Target, acetolactate synthase from Xanthocytophaga (possibly a single domain): METQHTFSLIYARKPGILIRVALVLERRGYTIESMNTSPYDSNPDFWEMMLTTEGDPAKLEQVTRQLAKLIDVFAVQVLREVYC

Starting nanobody (VHH): QVQLVESGGGLVQAGGSLRLSCAASGRTGSIKLMGWFRQAPGKEREIVGAIDSLDGDTYYADSVRGRVTISRDYAQNTVYLQMNSLKPEDTAVYYCAASPYYSKHLPYIRNFIDYWGQGTQVTVSS

Folding the sequences together gives this model.
């Protein structure tokens, strides 16, 4: 059963980061429903990416771990889960 | 919100050991990362180490690597810092810290700490 998952990623805006994030999600069957990015705070190095996705909740821990391991991703938070 | 309460600080001789405890209360289900920081007089607060809830991985600053161990009791929402082979330069106020973020990037963890304890003094005499 697939459910909705919202991620907040704090990241550096480096070439290729959006593609690497998408690959982590797509390889685990997670569909990106929306993606929004904005500055995180006054630190120019920190940006926030808000991802709304749909995917298998059994893979959520793996997806979160892989997102957190990306070199330009500083932190990951799972904000909510909604069953579809 | 989350409240963090440290205990176990005190005076110890160089070469000795000390175990700090941090009890978390409140909305603890949102906590994904817990750790310990320390601040010596006149210095910036620095990370000692952290443990995440995702896979239980631990992180340690190089200055304490091999001398400290962080563990967590999930049933009691408590994190521990075991310190061995203490040195006078370990003298500081030790703070418990907690975050709703998962992070594998030790230098940036401080920027994602939402909750701090009030601190417990550790003094290592020579």
């Amino acid at each position: 059963m697939e459910t909705q998952h919202t991620f907040s990623l704090i990241y550096a805006r480096k070439p290729g980061i959006l593609i690497r994030v998408a690959l982590v999600l797509e390889r685990r069957g997670y569909t990106i429903e929306s993606m929004n990015t904005s500055p995180y705070d006054s630190n120019p190095d920190f940006w926030e990416m808000m991802l709304t996705t749909e995917g298998d909740p059994a893979k959520l821990e793996q997806v979160t771990r892989q997102l957190a391991k990306l070199i330009d991703v500083f932190a990951v938070q799972v904000l909510r889960e909604v069953y579809c | 919100q989350v409240q963090l309460v440290e205990s176990g600080g005190g005076l110890v001789q160089a070469g000795g050991s000390l175990r700090l405890s941090c009890a978390a209360s409140g909305r603890t289900g949102s906590i994904k990362l817990m750790g310990w920081f320390r601040q010596a007089p006149g210095k910036e607060r620095e990370i000692v180490g952290a443990i995440d809830s995702l896979d239980g991985d631990t992180y340690y600053a190089d200055s304490v690597r091999g001398r400290v161990t962080i563990s967590r009791d999930y049933a009691q929402n408590t994190v521990y810092l075991q310190m061995n082979s203490l040195k006078p330069e370990d003298t500081a106020v030790y703070y418990c810290a907690a975050s709703p973020y998962y992070s594998k990037h030790l230098p940036y963890i401080r920027n994602f700490i939402d909750y701090w304890g009030q601190g417990t003094q550790v003094t290592v005499s020579s």

The site on the target combined helical residues (Glu61, Thr64, Arg65, Ala68), strand residues (Ser8, Ile10, Phe74 to Gln77) and loop residues (Tyr40, Phe46, Val73). The nanobody met the helix with Leu54 and Asp55 of CDR2, while CDR3 lay along the strand and reached the aromatic loop residues. Numbering is sequential along each chain and follows no antibody scheme.

All structures and binding effects here were computed, not measured, and may be mistaken. Each trial was built on and compared with the template, meaning the best design up to that point.

## Trial 1: positions 100, 101 and 103

Pro100Asn, Tyr101Phe and Ser103Val together gave a predicted gain and became the template. In CDR3, Asn100 only grazed the target's Gln77, where proline had rested. Phe101 kept the target's Ala75 and Gln77 but left Ile10 and Val76. Val103 stayed against the target's Ala75, giving up serine's hydrogen bond to the Phe74 backbone. Removing two hydroxyls may have suited this largely nonpolar surface, but the contacts did not explain the gain or single out a mutation.

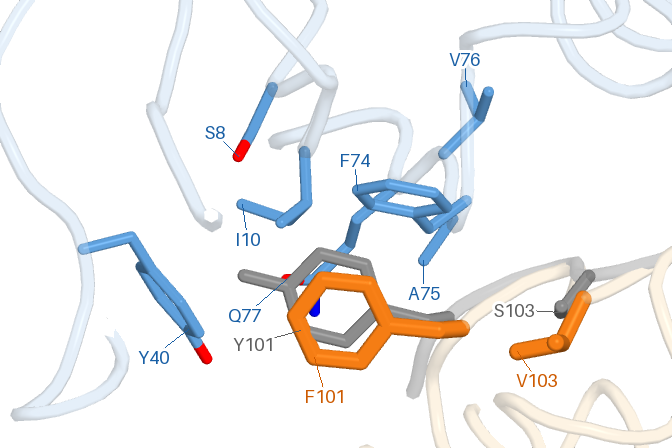
Tyr101Phe and Ser103Val near the target's Ile10, Ala75 and Gln77, with old side chains gray, new ones orange and target residues blue. Each close-up shows one of several predicted models, with close polar atoms joined by dashes; a bond that most other predictions lack is treated as absent in the text.

## Trial 2: position 111

Asn111Tyr left predicted binding about the same, so asparagine stayed. Both side chains leaned on the target's Phe46. An aromatic neighbor can be a good partner for phenylalanine, but the larger ring found nothing new to touch.

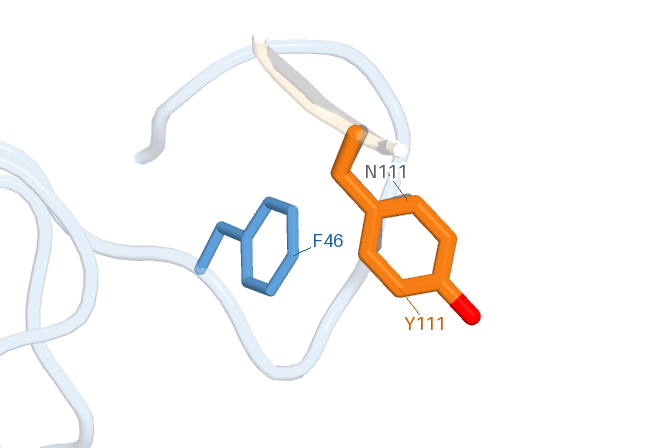
Asn111Tyr beside the target's Phe46.

## Trial 3: positions 101 and 112

Phe101Gly with Phe112Ile came out far behind in the prediction. Gly101 merely brushed the target's Val76 and Gln77. Phe112 had sat among the target's Ile10, Phe46, Phe74 and Ala75, whereas Ile112 lay against Gln77 and hydrogen-bonded to it through the backbone. The whole nanobody shifted, and its Asp55 lost the salt bridge to the target's Arg65. Removing both rings probably left too little to hold CDR3 in place, despite new polar contacts with the target's Glu61.

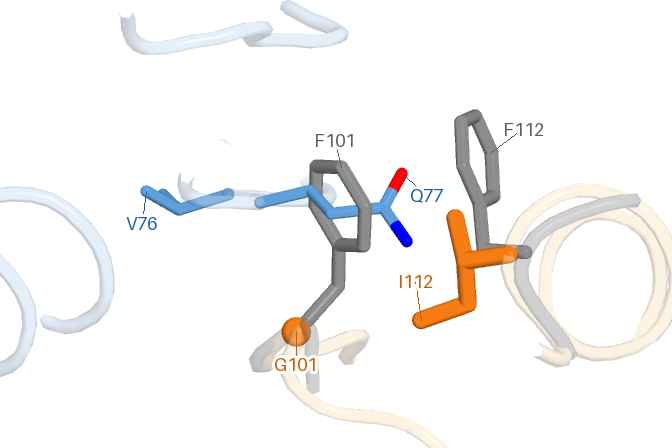
Phe112Ile and Phe101Gly near the target's Val76 and Gln77, with the old binder laid onto the new pose.

## Trial 4: positions 54, 101 and 111

The combination of Leu54Tyr, Phe101Pro and Asn111Met was expected to be a weaker binder. Tyr54 retained the target's Glu61 and Arg65, Pro101 retained Ala75 and Gln77, and Met111 added Tyr40 to Phe46. However, the nanobody's Phe112 lost touch with the target's Phe46. Proline offers less surface than phenylalanine and restricts the backbone, which may have outweighed the added contacts, though it was not tested alone.

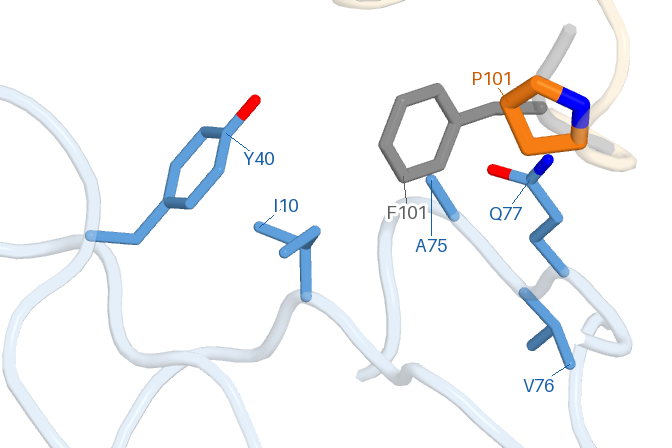
Phe101Pro near the target's Ile10, Ala75 and Gln77.

## Trial 5: positions 54 and 102

Leu54Trp and Tyr102Asp produced a predicted loss. Trp54 touched the target's Glu61 and Arg65, as leucine had. Asp102 preserved the backbone hydrogen bond with the target's Val76, but traded side-chain contact with Thr64 and Val76 for Ala68. The nanobody's Asp55 also lost its salt bridge. Either that loss or a carboxylate placed against a fairly nonpolar surface could have been responsible.

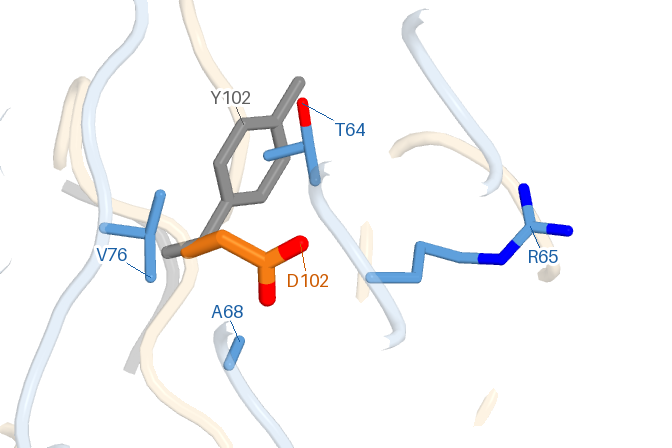
Tyr102Asp among the target's Thr64, Arg65, Ala68 and Val76.

## Trial 6: position 101

Phe101Met made no clear difference to the prediction and was not kept. Methionine covered the target's Ala75 and Gln77 and also reached Ile10. A long, flexible, nonpolar side chain could apparently stand in for the ring.

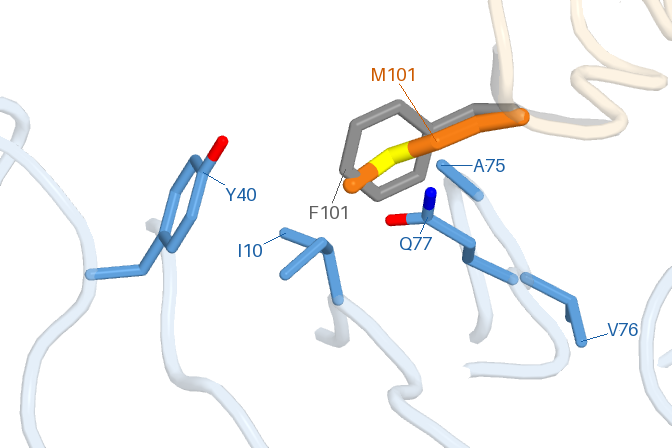
Phe101Met near the target's Ile10, Ala75 and Gln77.

## Trial 7: positions 100, 101 and 111

With Asn100Glu, Phe101Tyr and Asn111Glu, the design came out behind in the prediction. Glu100 still only skimmed the target's Gln77, and Glu111 remained against Phe46. Tyr101 kept the target's Ala75 and Gln77 and added a hydrogen bond to Tyr40. Neither glutamate found a positive partner, so the cost of partly shielding their charges from water may have exceeded the value of that bond.

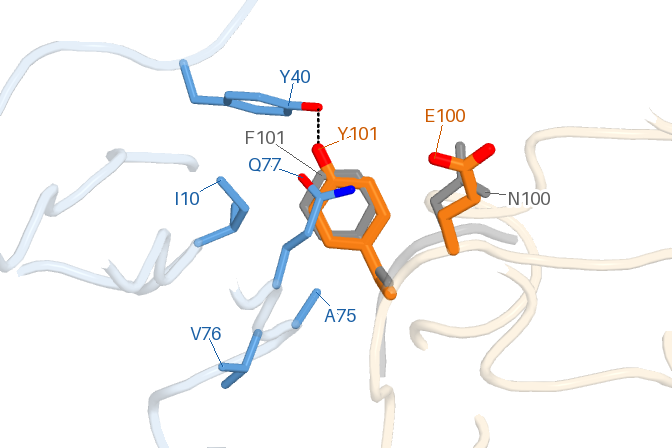
Phe101Tyr and Asn100Glu near the target's Tyr40, Ala75 and Gln77.

## Trial 8: position 55

Asp55Met was a predicted loss. Methionine could lie against the target's Arg65 but could not replace aspartate's salt bridge. CDR3 contacts also rearranged, with the nanobody's Tyr102 leaving the target's Thr64 for Ala68. As a single mutation, this was good evidence that the charge pair contributed.

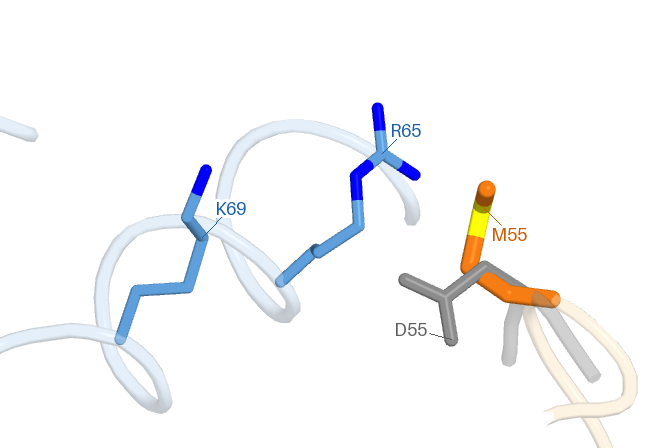
Asp55Met near the target's Arg65 and Lys69.

## Trial 9: position 102

Tyr102Leu came out ahead in the prediction and joined the template. Leucine kept the backbone hydrogen bond with the target's Val76, while its side chain moved from Thr64 and Val76 to Thr64 and Ala68. Nearby, the nanobody's Leu54, Asp55 and Phe101 gained contact with the target's Thr64, Arg65 and Val76, respectively. The smaller side chain probably fitted the helix face better and let its neighbors settle closer.

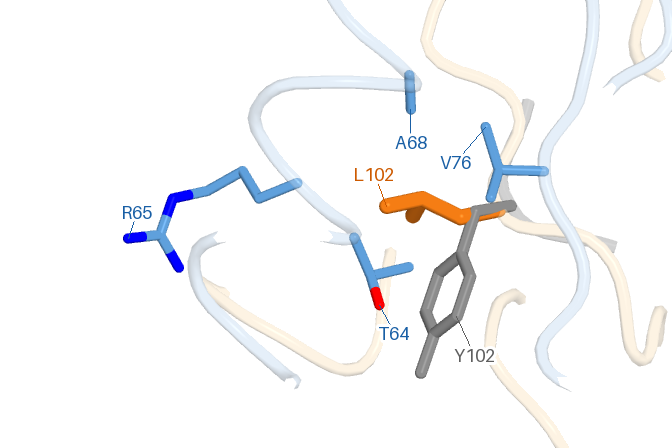
Tyr102Leu among the target's Thr64, Arg65, Ala68 and Val76.

## Trial 10: position 101

Phe101Leu caused a large predicted loss. In this template, phenylalanine spanned the target's Ile10, Ala75, Val76 and Gln77, while leucine reached only Ala75 and Gln77. The nanobody's Tyr108 also came away from the target's Phe46. Given the earlier tolerance of methionine, reach and shape seemed to matter here beyond simple hydrophobicity.

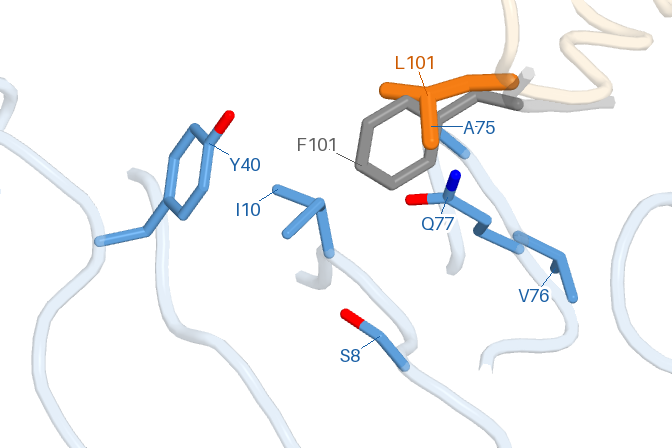
Phe101Leu near the target's Ile10, Ala75, Val76 and Gln77.

## Trial 11: positions 54 and 102

Leu54His plus Leu102Lys was roughly level with the template in the prediction, and neither was adopted. His54 kept the target's Glu61 but lost Thr64. Lys102 maintained the backbone bond to the target's Val76, touched Thr64 and Ala68, and extended to Arg65. Lysine's hydrocarbon stem may have done leucine's job, although the two mutations could also have offset each other.

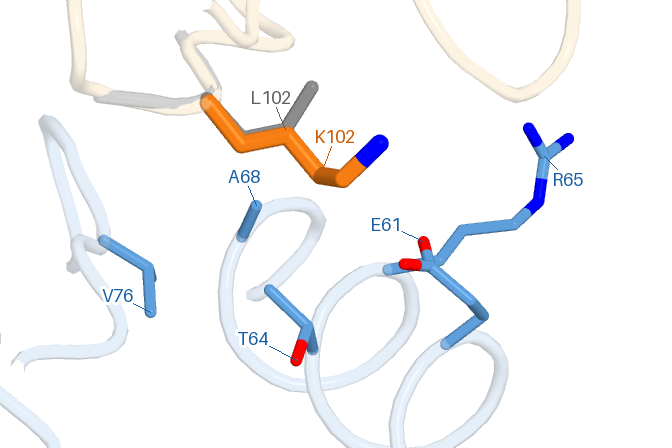
Leu102Lys near the target's Thr64, Arg65, Ala68 and Val76.

## Trial 12: positions 102, 108 and 112

Leu102Ala, Tyr108Met and Phe112Glu made a design expected to be a much weaker binder. It could not be placed reliably on the target, so its contacts were unknown. The mutations trimmed the side chain facing the target's Thr64 and Ala68, removed a ring from Phe46 and Phe74, and put a charge where the nanobody's Phe112 had filled a hydrophobic patch. Any of these could have hurt.

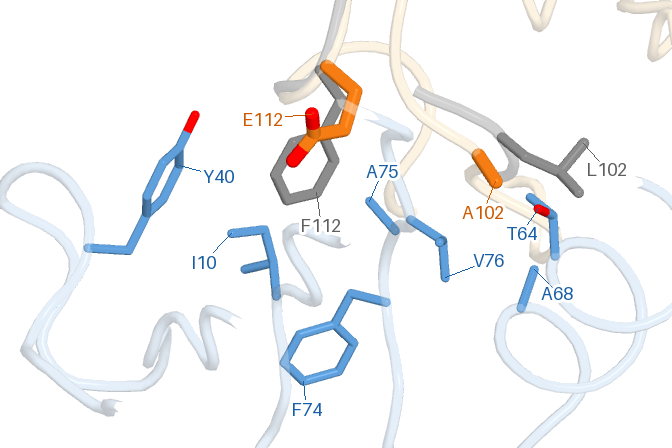
Phe112Glu and Leu102Ala near the target's Ile10, Thr64, Ala68 and Phe74, with the variant laid onto the earlier design's pose.

## Trial 13: positions 32 and 107

Lys32Leu and Pro107Glu yielded a predicted gain, and both were carried forward. In CDR1, Lys32 had made no consistent contact, while Leu32 lightly touched the target's Thr64, Val76 and Gln77. Position 107 in CDR3 had no stable target contact before or after. A nonpolar residue at the rim or a change in loop preferences might have helped, but such faint contacts did not establish a cause.

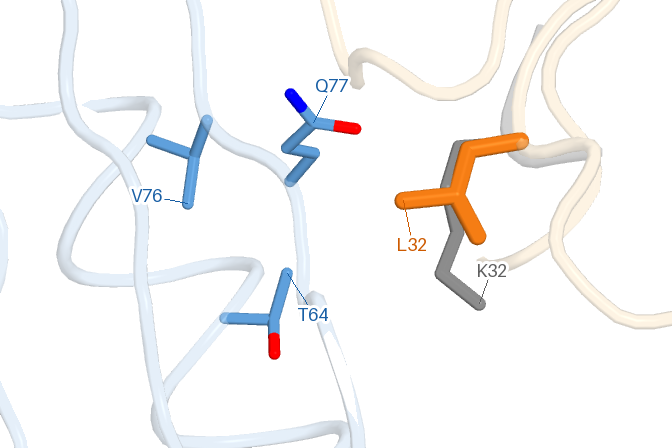
Lys32Leu near the target's Thr64, Val76 and Gln77.

## Trial 14: positions 104 and 113

The prediction was essentially unchanged by Lys104His and Ile113Val, so the template stood. His104 kept the target's Ala68 and added Lys69, while the nanobody's Leu102 slipped off the target's Thr64. Neither residue at 113 held a contact with the target. The small changes along the helix may have canceled out.

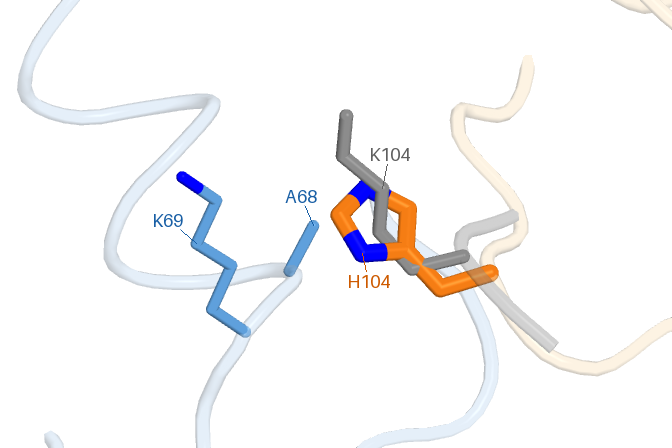
Lys104His beside the target's Ala68 and Lys69.

## Trial 15: positions 32, 101 and 102

Leu32Ser, Phe101Leu and Leu102Pro fell far behind in the prediction, and no dependable binding pose emerged. Serine removed the nonpolar side chain at the rim, and leucine at 101 had already been costly alone. Proline has no backbone NH, so at 102 it could also have disrupted the pairing with the target's Val76. Their separate shares were unknown.

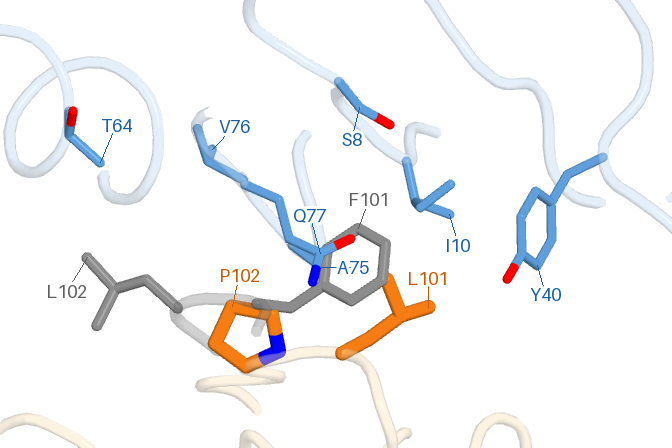
Phe101Leu and Leu102Pro near the target's Ile10, Thr64, Ala75 and Val76.

## Trial 16: positions 102 and 112

Leu102Tyr with Phe112Trp brought a large predicted loss, again without a trustworthy pose. Tyrosine reversed the earlier favorable change against the target's helix. Tryptophan may have been too large for the space that phenylalanine occupied among the target's Ile10, Tyr40, Phe46, Phe74 and Ala75, but this pairing could not prove it.

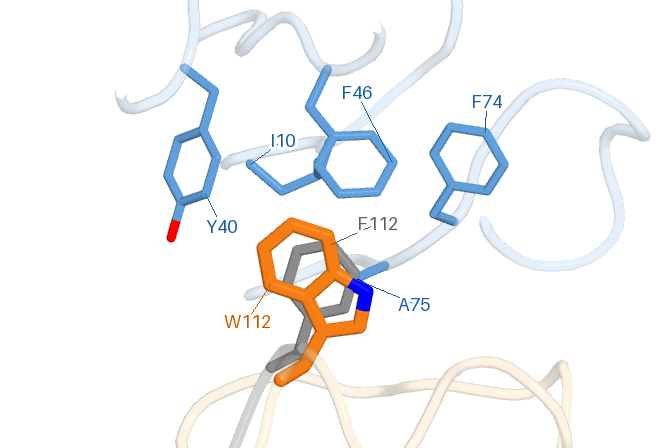
Phe112Trp among the target's Ile10, Tyr40, Phe46, Phe74 and Ala75.

## Trial 17: position 102

Leu102Phe was expected to bind much more weakly. Phenylalanine kept the backbone bond to the target's Val76 and the contact with Ala68, but lost Thr64. That alone hardly explained the drop, since the same contact had vanished harmlessly in trial 14. Together with leucine's advantage over tyrosine, the result suggested that a rigid ring fitted this spot poorly.

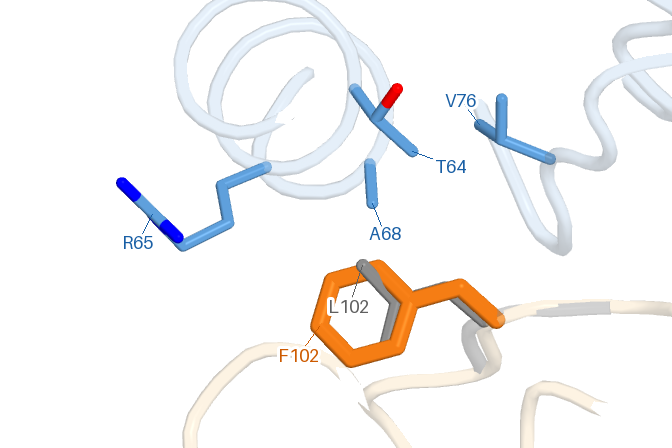
Leu102Phe among the target's Thr64, Arg65, Ala68 and Val76.

## Trial 18: position 53

Ser53Leu was neutral in the prediction and was left out. Although next to the nanobody's Leu54 and Asp55 in CDR2, neither serine nor leucine engaged the target consistently. The extra hydrophobic surface apparently had nothing to rest against.

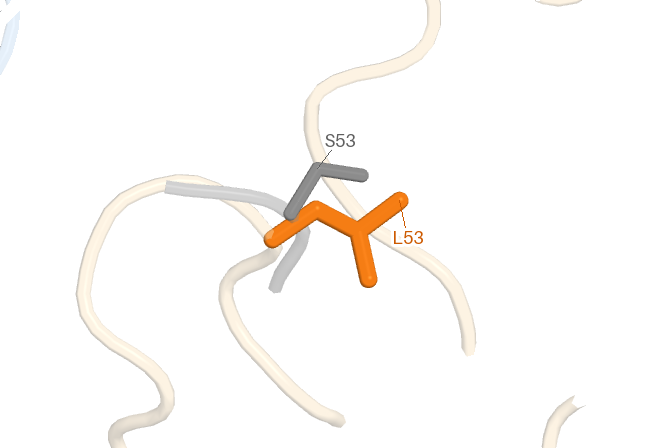
Ser53Leu, with no target residue close enough to be drawn.

## Trial 19: positions 101 and 111

Phe101Lys and Asn111Trp came out behind in the prediction. Lys101 held the target's Ala75 and Gln77 but lost Ile10 and Val76, while Trp111 touched only Phe46, as asparagine had. Since tyrosine at 111 had been neutral, the charged replacement at 101 was the likelier cause, though it was not isolated.

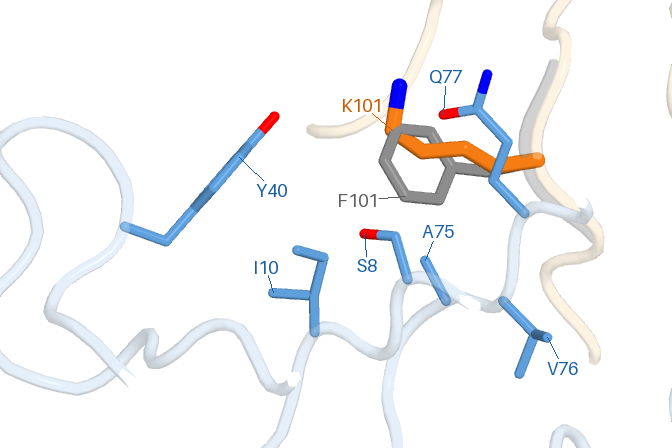
Phe101Lys near the target's Ile10, Ala75, Val76 and Gln77.

## The final design and what the target wanted

The best design came from trial 13 and carried Lys32Leu, Pro100Asn, Tyr101Phe, Tyr102Leu, Ser103Val and Pro107Glu. It had a confidently modelled interface and was expected to be a far stronger binder than the starting nanobody.

Final sequence: QVQLVESGGGLVQAGGSLRLSCAASGRTGSILLMGWFRQAPGKEREIVGAIDSLDGDTYYADSVRGRVTISRDYAQNTVYLQMNSLKPEDTAVYYCAASNFLVKHLEYIRNFIDYWGQGTQVTVSS

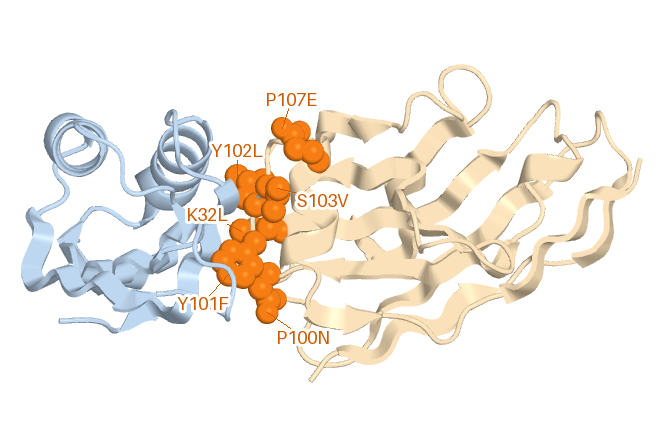
The whole final complex, with the target pale blue, the binder pale orange and side chains that differ from the start as orange spheres.

The predictions favored a mostly nonpolar CDR3 with closely fitting side chains. Position 101 did best with phenylalanine across the target's Ile10 and Ala75 to Gln77, with methionine comparable in an earlier template. Position 102 favored leucine against the target's Thr64 and Ala68, with its backbone bonded to Val76. In CDR2, the predictions preferred Asp55 paired with the target's Arg65, and no design replacing the neighboring Leu54 did better.

The nanobody's Tyr108 and Phe112 covered the aromatic patch around the target's Phe46 and Phe74. Every design that replaced Phe112 suffered a large predicted loss, though always alongside other mutations. Val103 and Lys104 completed the interface against the target's Ala75 and Ala68.

The clearest things to avoid, according to the predictions, were leucine at 101, an aromatic ring at 102 and loss of the negative charge at 55. Combinations that added acidic residues at contacting CDR3 positions also fared poorly, and extra bulk at 53 or 111 brought no predicted benefit.